# Substitutions in a minibinder against a Tenacibaculum histidine kinase

The target is a histidine kinase from Tenacibaculum, possibly just one domain of it.

Target sequence: MIQPNLTYIQKLANGDKDFEQQLLAVIQKEFPTEKTLYFNLLKEKKYNELAELIHKIKHKFTILGLEKETILASNFEKDIKEQNFNLQEKFETILNTISDFLTTI

Starting binder, 74 residues: MSEEEKMKKIKDAKAEVVKILKRLRDKFGSKKEVKKNIKEYLKKHGVDLSDEEIEEVADFGVDLFDLIFGRFFQ

Backbone model:
Amino acid sequence: MIQPNLTYIQKLANGDKDFEQQLLAVIQKEFPTEKTLYFNLLKEKKYNELAELIHKIKHKFTILGLEKETILASNFEKDIKEQNFNLQEKFETILNTISDFLTTI
Amino acid sequence: MSEEEKMKKIKDAKAEVVKILKRLRDKFGSKKEVKKNIKEYLKKHGVDLSDEEIEEVADFGVDLFDLIFGRFFQ
Repeated sequence: MIQPNLTYIQKLANGDKDFEQQLLAVIQKEFPTEKTLYFNLLKEKKYNELAELIHKIKHKFTILGLEKETILASNFEKDIKEQNFNLQEKFETILNTISDFLTTI
Repeated sequence: MSEEEKMKKIKDAKAEVVKILKRLRDKFGSKKEVKKNIKEYLKKHGVDLSDEEIEEVADFGVDLFDLIFGRFFQ
């Protein structure tokens, strides 16, 4: 099971609690908007813009400790440019998992 | 080198790049300049990284820089 966590944010912050809270706050603010935009761009079939958005979203996967899921997102980013949606359902499951995690913290 | 060791090497490099982002905030006004400086730093201090790995780490660093500093400090 994919389990987002704050361990890597704490490593990135290296004891700087203000930096840690700033980074978490930015993710909490932007991720819901990015998730909504993802579905809008997909619906509108704007695949180049969608790939650029997936590229930005995947770095949040990394920050939240989701290393394997970052690789999946990189592959999906490449696939979307070729209109290959094989990884779409798995990617969207990760988005929902992150959404749920962010509501609990 | 195993995939686990490779992933850890890249993960550790990303964390080191974050340290220099705090120093770069006041010096540079563009993402292009930030990426160039991250790559230069990695080449000087990251002898275990291929050019492809340097690009991956620099890409993460630039996007993190934009996430933290591009919206909240301009």

The site is mostly helical. It combines nonpolar target residues (Leu12, Phe19, Leu23, Val26, Ile63) with polar and charged ones (Lys11, Asp16, His55, His59, Glu67), and the binder meets it with helices 1 and 3. All structures and binding effects here come from prediction, not measurement.

Each variant is built on the incumbent, the best design so far, and compared with it. All substitutions are in the binder, and they are carried forward only if the variant becomes the incumbent.

## 1. M7T+F60A

Computed binding goes down, and the variant has no reliable pose. In the incumbent, Met7 lies against target Glu67, and Phe60 against target His59, Thr62 and Ile63. Both replacements are smaller, so lost packing is plausible, but their effects cannot be separated.

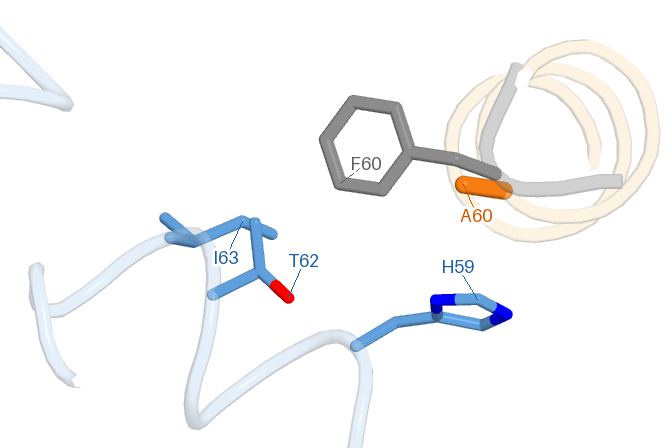
F60A near target His59, Thr62 and Ile63, overlaid on the earlier design's pose, with the old side chain gray, the new one orange and target residues blue. Here and below, any dashes link polar atoms that lie close in one sampled model; the text goes by what most predictions agree on, which may be fewer bonds.

## 2. K19Q

This substitution sends computed binding up. Lys19, in helix 1, only grazes target Asn14, whereas Gln19 packs against it and hydrogen-bonds to the backbone of target Leu12. The neutral amide seems better suited to this polar edge. Binder Phe60 also gains contact with target Leu12, and binder Leu64 with target Ile63. K19Q enters the incumbent.

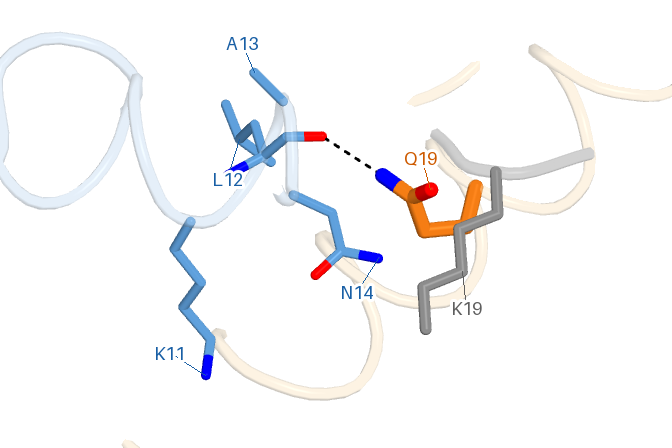
K19Q with target Lys11, Leu12, Ala13 and Asn14.

## 3. K22E+F60Y+F65H

Computed binding goes down sharply, with no dependable pose. Binder Lys22 loses the positive charge that pairs with target Asp16, and glutamate could repel that residue. The other substitutions add polarity where binder Phe60 meets target Leu12 and Ile63, and where binder Phe65 meets target Phe19. Any of the three could be responsible.

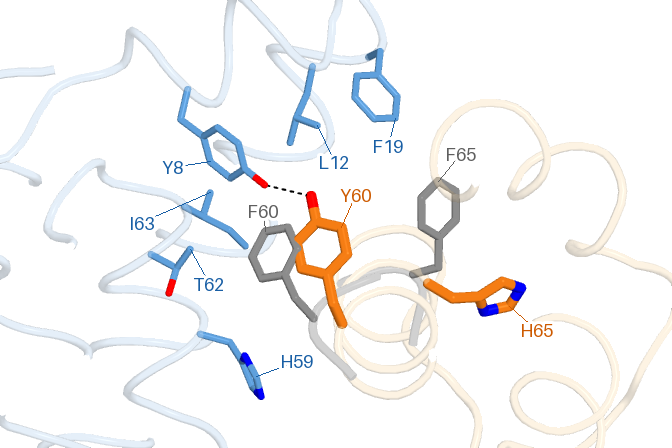
F60Y and F65H with target Leu12, Phe19, His59, Thr62 and Ile63.

## 4. D63T+I68L

With this pair in helix 3, computed binding goes down. Thr63 still touches target His59 but lacks the hydrogen bonds of Asp63 to target His55 and His59. Leu68 keeps target Phe19 and Leu23 and adds Gln22, while binder Phe60 loses target Leu12. The losses may outweigh the gain, though neither substitution is tested alone.

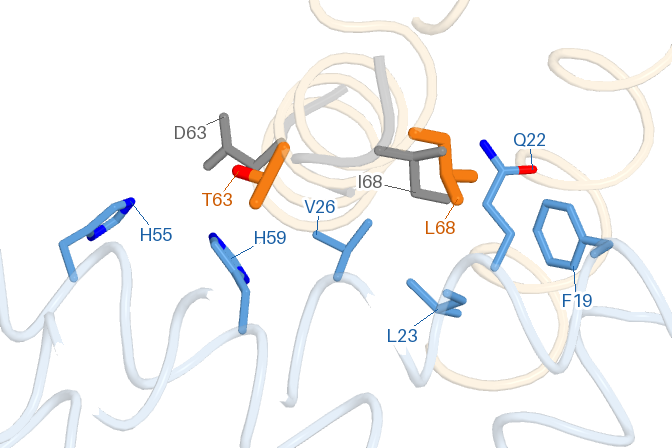
D63T and I68L with target Phe19, Gln22, Leu23, His55 and His59.

## 5. Q19M

Computed binding goes down. Methionine has no amide to hydrogen-bond with the backbone of target Leu12, and it only brushes target Asn14. Binder Phe60 also loses target Leu12. A new salt bridge between binder Arg71 and target Glu30 apparently does not compensate.

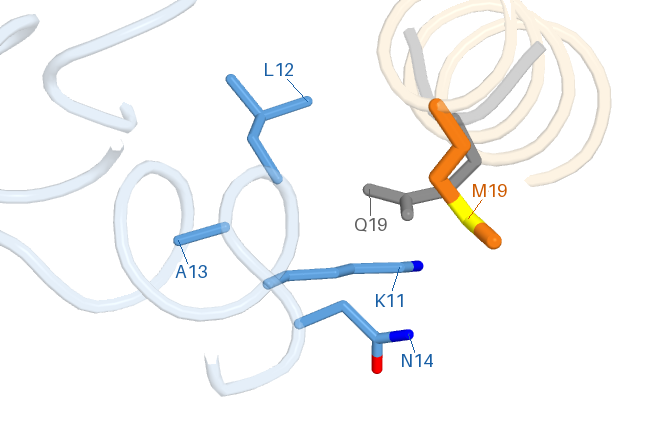
Q19M with target Lys11, Leu12, Ala13 and Asn14.

## 6. K14S+K22Q+D59E

Together, these take computed binding far down. Gln22 stays on target Phe19 but loses the salt bridge to target Asp16 and the hydrogen bond to the Ala13 backbone. Glu59, one carbon longer than Asp59, no longer hydrogen-bonds to target His55 and His59. Binder position 14 makes little contact either way.

Helix 1 gains contacts near its start, but binder Ala15 and Val18 lose theirs. The missing polar bonds are a likely cause, although no single substitution can be blamed.

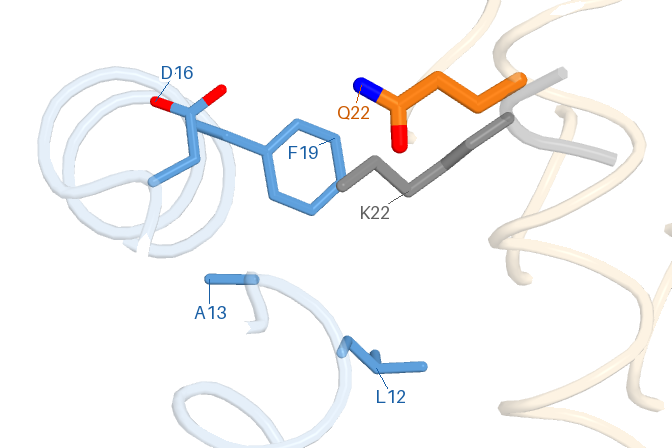
K22Q with target Leu12, Ala13, Asp16 and Phe19.

## 7. F60T

Computed binding goes down steeply, and no trustworthy pose remains. This single substitution isolates binder Phe60, whose ring sits among target Leu12, His59, Thr62 and Ile63. Small, polar threonine probably cannot fill that space.

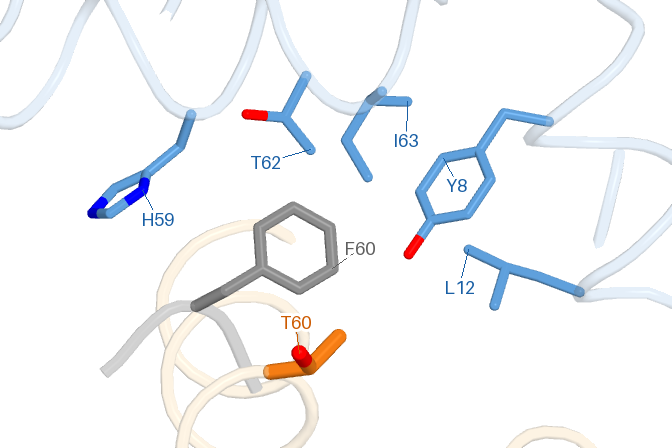
F60T with target Tyr8, Leu12, His59, Thr62 and Ile63.

## 8. D12K+D63S+L67I

Here computed binding goes a long way down, and the binder cannot be placed with confidence. Lys12 puts a positive charge where Asp12 pairs with target Lys11. Ser63 removes the carboxylate that bonds to target His55 and His59, and Ile67 reshapes the side chain resting on target Val26. Charge repulsion is one possible cause among several.

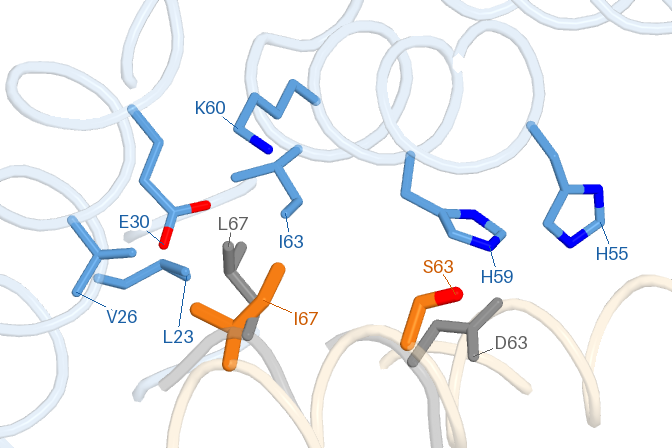
D63S and L67I, overlaid on the earlier design's pose, with target Val26, His55 and His59.

## 9. K11R+F60N

Computed binding goes down heavily, leaving the pose uncertain. Arginine keeps the charge of binder Lys11, which lies on target Tyr8, while asparagine replaces the Phe60 ring with a small amide. Given F60T, losing the ring could be enough, but K11R may contribute.

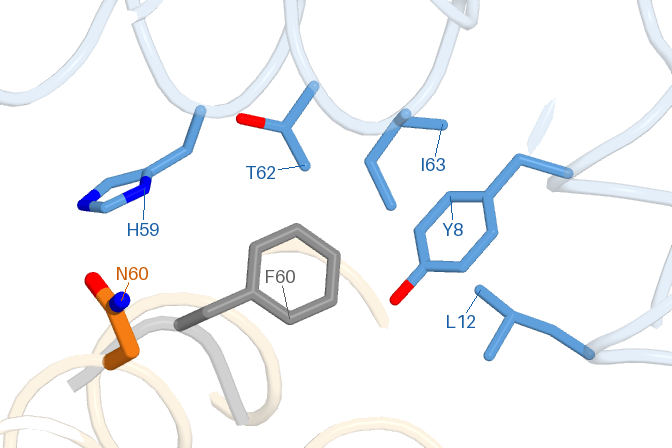
F60N with target Tyr8, Leu12, His59, Thr62 and Ile63.

## 10. Q19Y

Tyrosine sends computed binding down. Despite its size, it hardly reaches target Asn14, and the hydrogen bond to the target Leu12 backbone disappears. So do the contacts that binder Phe60 and Leu64 gain with K19Q. Comparing lysine, methionine and tyrosine with glutamine suggests that a well-placed amide matters more here than bulk.

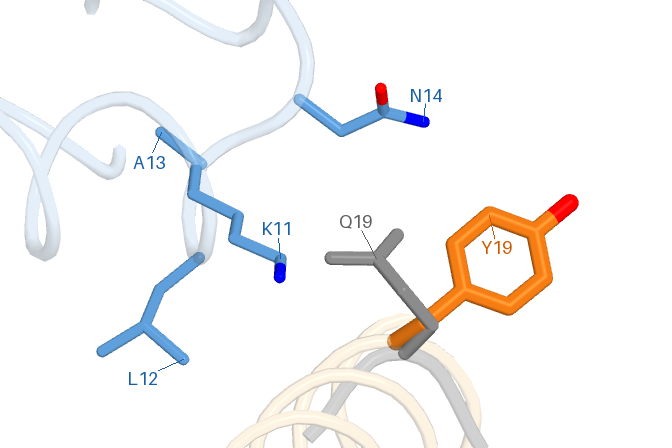
Q19Y with target Lys11, Leu12, Ala13 and Asn14.

## 11. D12E

Computed binding goes down. The charge is unchanged, yet Glu12 only skims target Lys11, with which Asp12 forms a salt bridge. The extra carbon probably misplaces the carboxylate. Binder Leu64 also loses target Ile63.

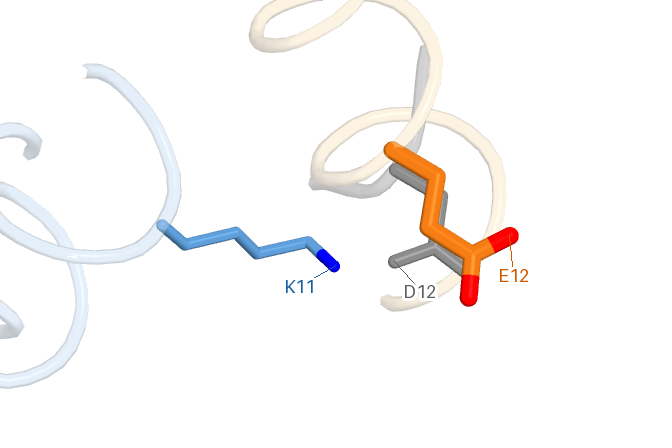
D12E with target Lys11.

## 12. D63Y+I68M

Computed binding goes up substantially. Tyr63 gives up the hydrogen bonds to the target histidines, but packs on target Lys56 and His59 and hydrogen-bonds to target Lys60. Flexible Met68 keeps target Phe19 and Leu23 and adds Gln22. Binder Leu64 loses target Ile63.

Tyrosine may offer reach and packing surface that threonine and serine lack, but the credit belongs to the pair. Both join K19Q in the incumbent.

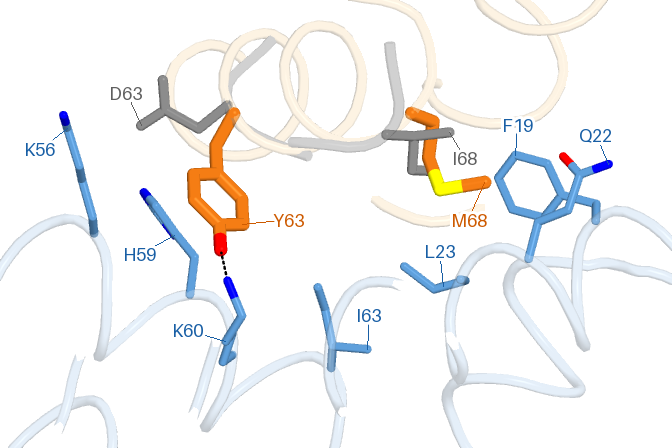
D63Y and I68M with target Phe19, Gln22, Leu23, Lys56, His59 and Lys60.

## 13. F60W

With tryptophan, computed binding goes down markedly. Trp60 keeps target His59 and Thr62 but trades Leu12 and Ile63 for Tyr8, and the pose shifts. New contacts appear, including a salt bridge from binder Glu56 to target Lys58, but binder Lys11 loses target Tyr8 and binder Asp12 loses its salt bridge. The larger ring seems too big for the space phenylalanine fills.

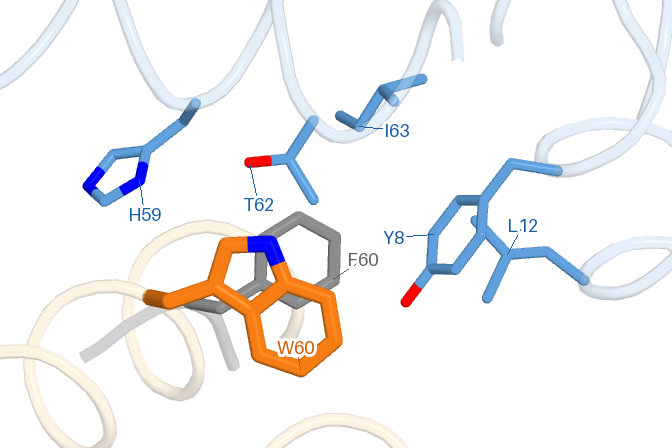
F60W with target Tyr8, Leu12, His59, Thr62 and Ile63.

## 14. K14W+Q19M+D59L

Computed binding goes far down, and no convincing pose emerges. Trp14 adds bulk where lysine lightly touches target Tyr8, Leu12 and Thr62. Met19 repeats a substitution that is unfavorable alone, and Leu59 cannot replace the hydrogen bonds from Asp59 to target His55 and His59. Crowding and lost polar bonds may both contribute.

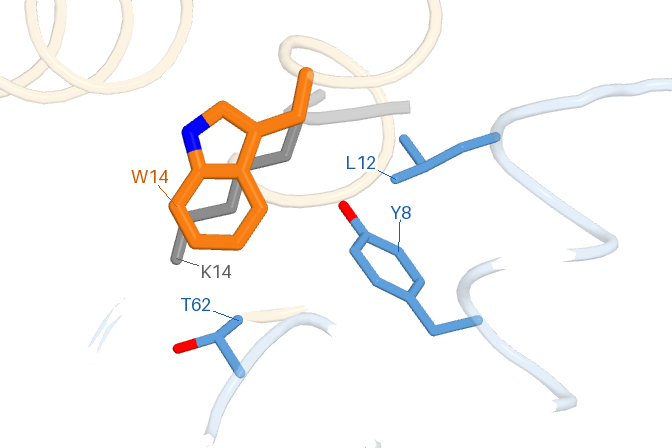
K14W with target Tyr8, Leu12 and Thr62.

## 15. M7R+K11L+F69H

These three bring computed binding up. Arg7 takes over the salt bridge to target Glu67 from binder Lys11 and packs on target Ile71. Leu11 retains the packing on target Tyr8 and Glu67 and the backbone hydrogen bond to Tyr8, which binder Ala15 now also contacts. In the loop after helix 3, His69 lets go of target Phe19, and binder Phe72 picks it up.

Binder Gln19 loses its contacts, and binder Lys22 no longer touches target Phe19. A better seat for the start of helix 1 may explain the gain, but no substitution is isolated. All three enter the incumbent.

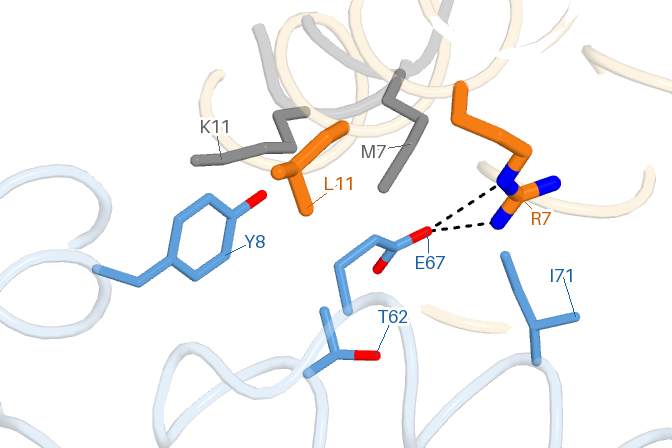
M7R and K11L with target Tyr8, Thr62, Glu67 and Ile71.

## 16. S30T

Computed binding goes down. Neither serine nor threonine at this loop position makes steady contact with the target. Binder Phe72 loses target Gln22, but the contacts do not explain why.

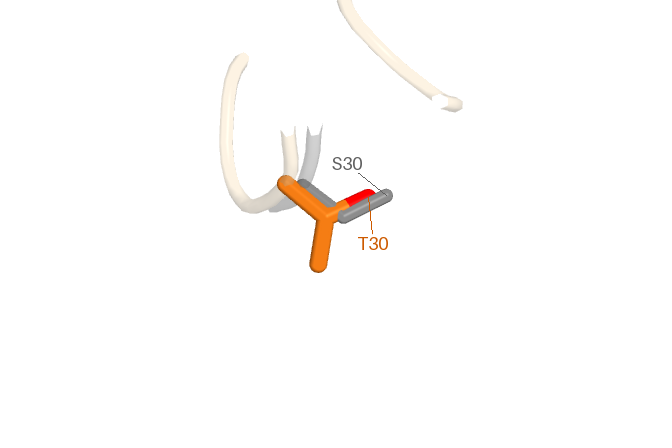
S30T, with no target residue close enough to be drawn.

## The final design and what the target wants

The best design is variant 15, carrying M7R+K11L+K19Q+D63Y+I68M+F69H. Its computed binding is far above that of the starting binder, and its interface is predicted with confidence.

Final sequence: MSEEEKRKKILDAKAEVVQILKRLRDKFGSKKEVKKNIKEYLKKHGVDLSDEEIEEVADFGVYLFDLMHGRFFQ

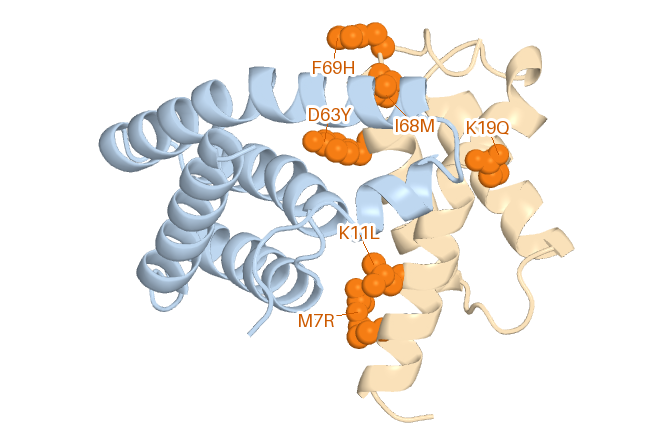
The whole final complex, with the target pale blue, the binder pale orange and side chains that differ from the start as orange spheres.

The predictions most clearly favor phenylalanine at binder position 60, against target Leu12, His59, Thr62 and Ile63. Nonpolar binder residues Val18, Leu67, Met68, Phe72 and Phe73 cover the neighboring patch of target Leu12, Phe19, Leu23 and Val26.

Around this core, the predictions favor accurately placed polar groups: binder Asp12 for target Lys11, binder Lys22 for target Asp16, and binder Asp59 for target His55 and His59. Tyr63 reaching target Lys60, Arg7 pairing with target Glu67 and Leu11 resting on target Tyr8 also belong to favored combinations. Glutamine is the best residue tried at binder position 19, though its contacts do not persist in the final design.

The predictions argue against shrinking or enlarging binder Phe60 and against lengthening binder Asp12. With less certainty, because these changes come only in groups, they also discourage reversing the charges at binder positions 12 and 22 or replacing binder Asp59.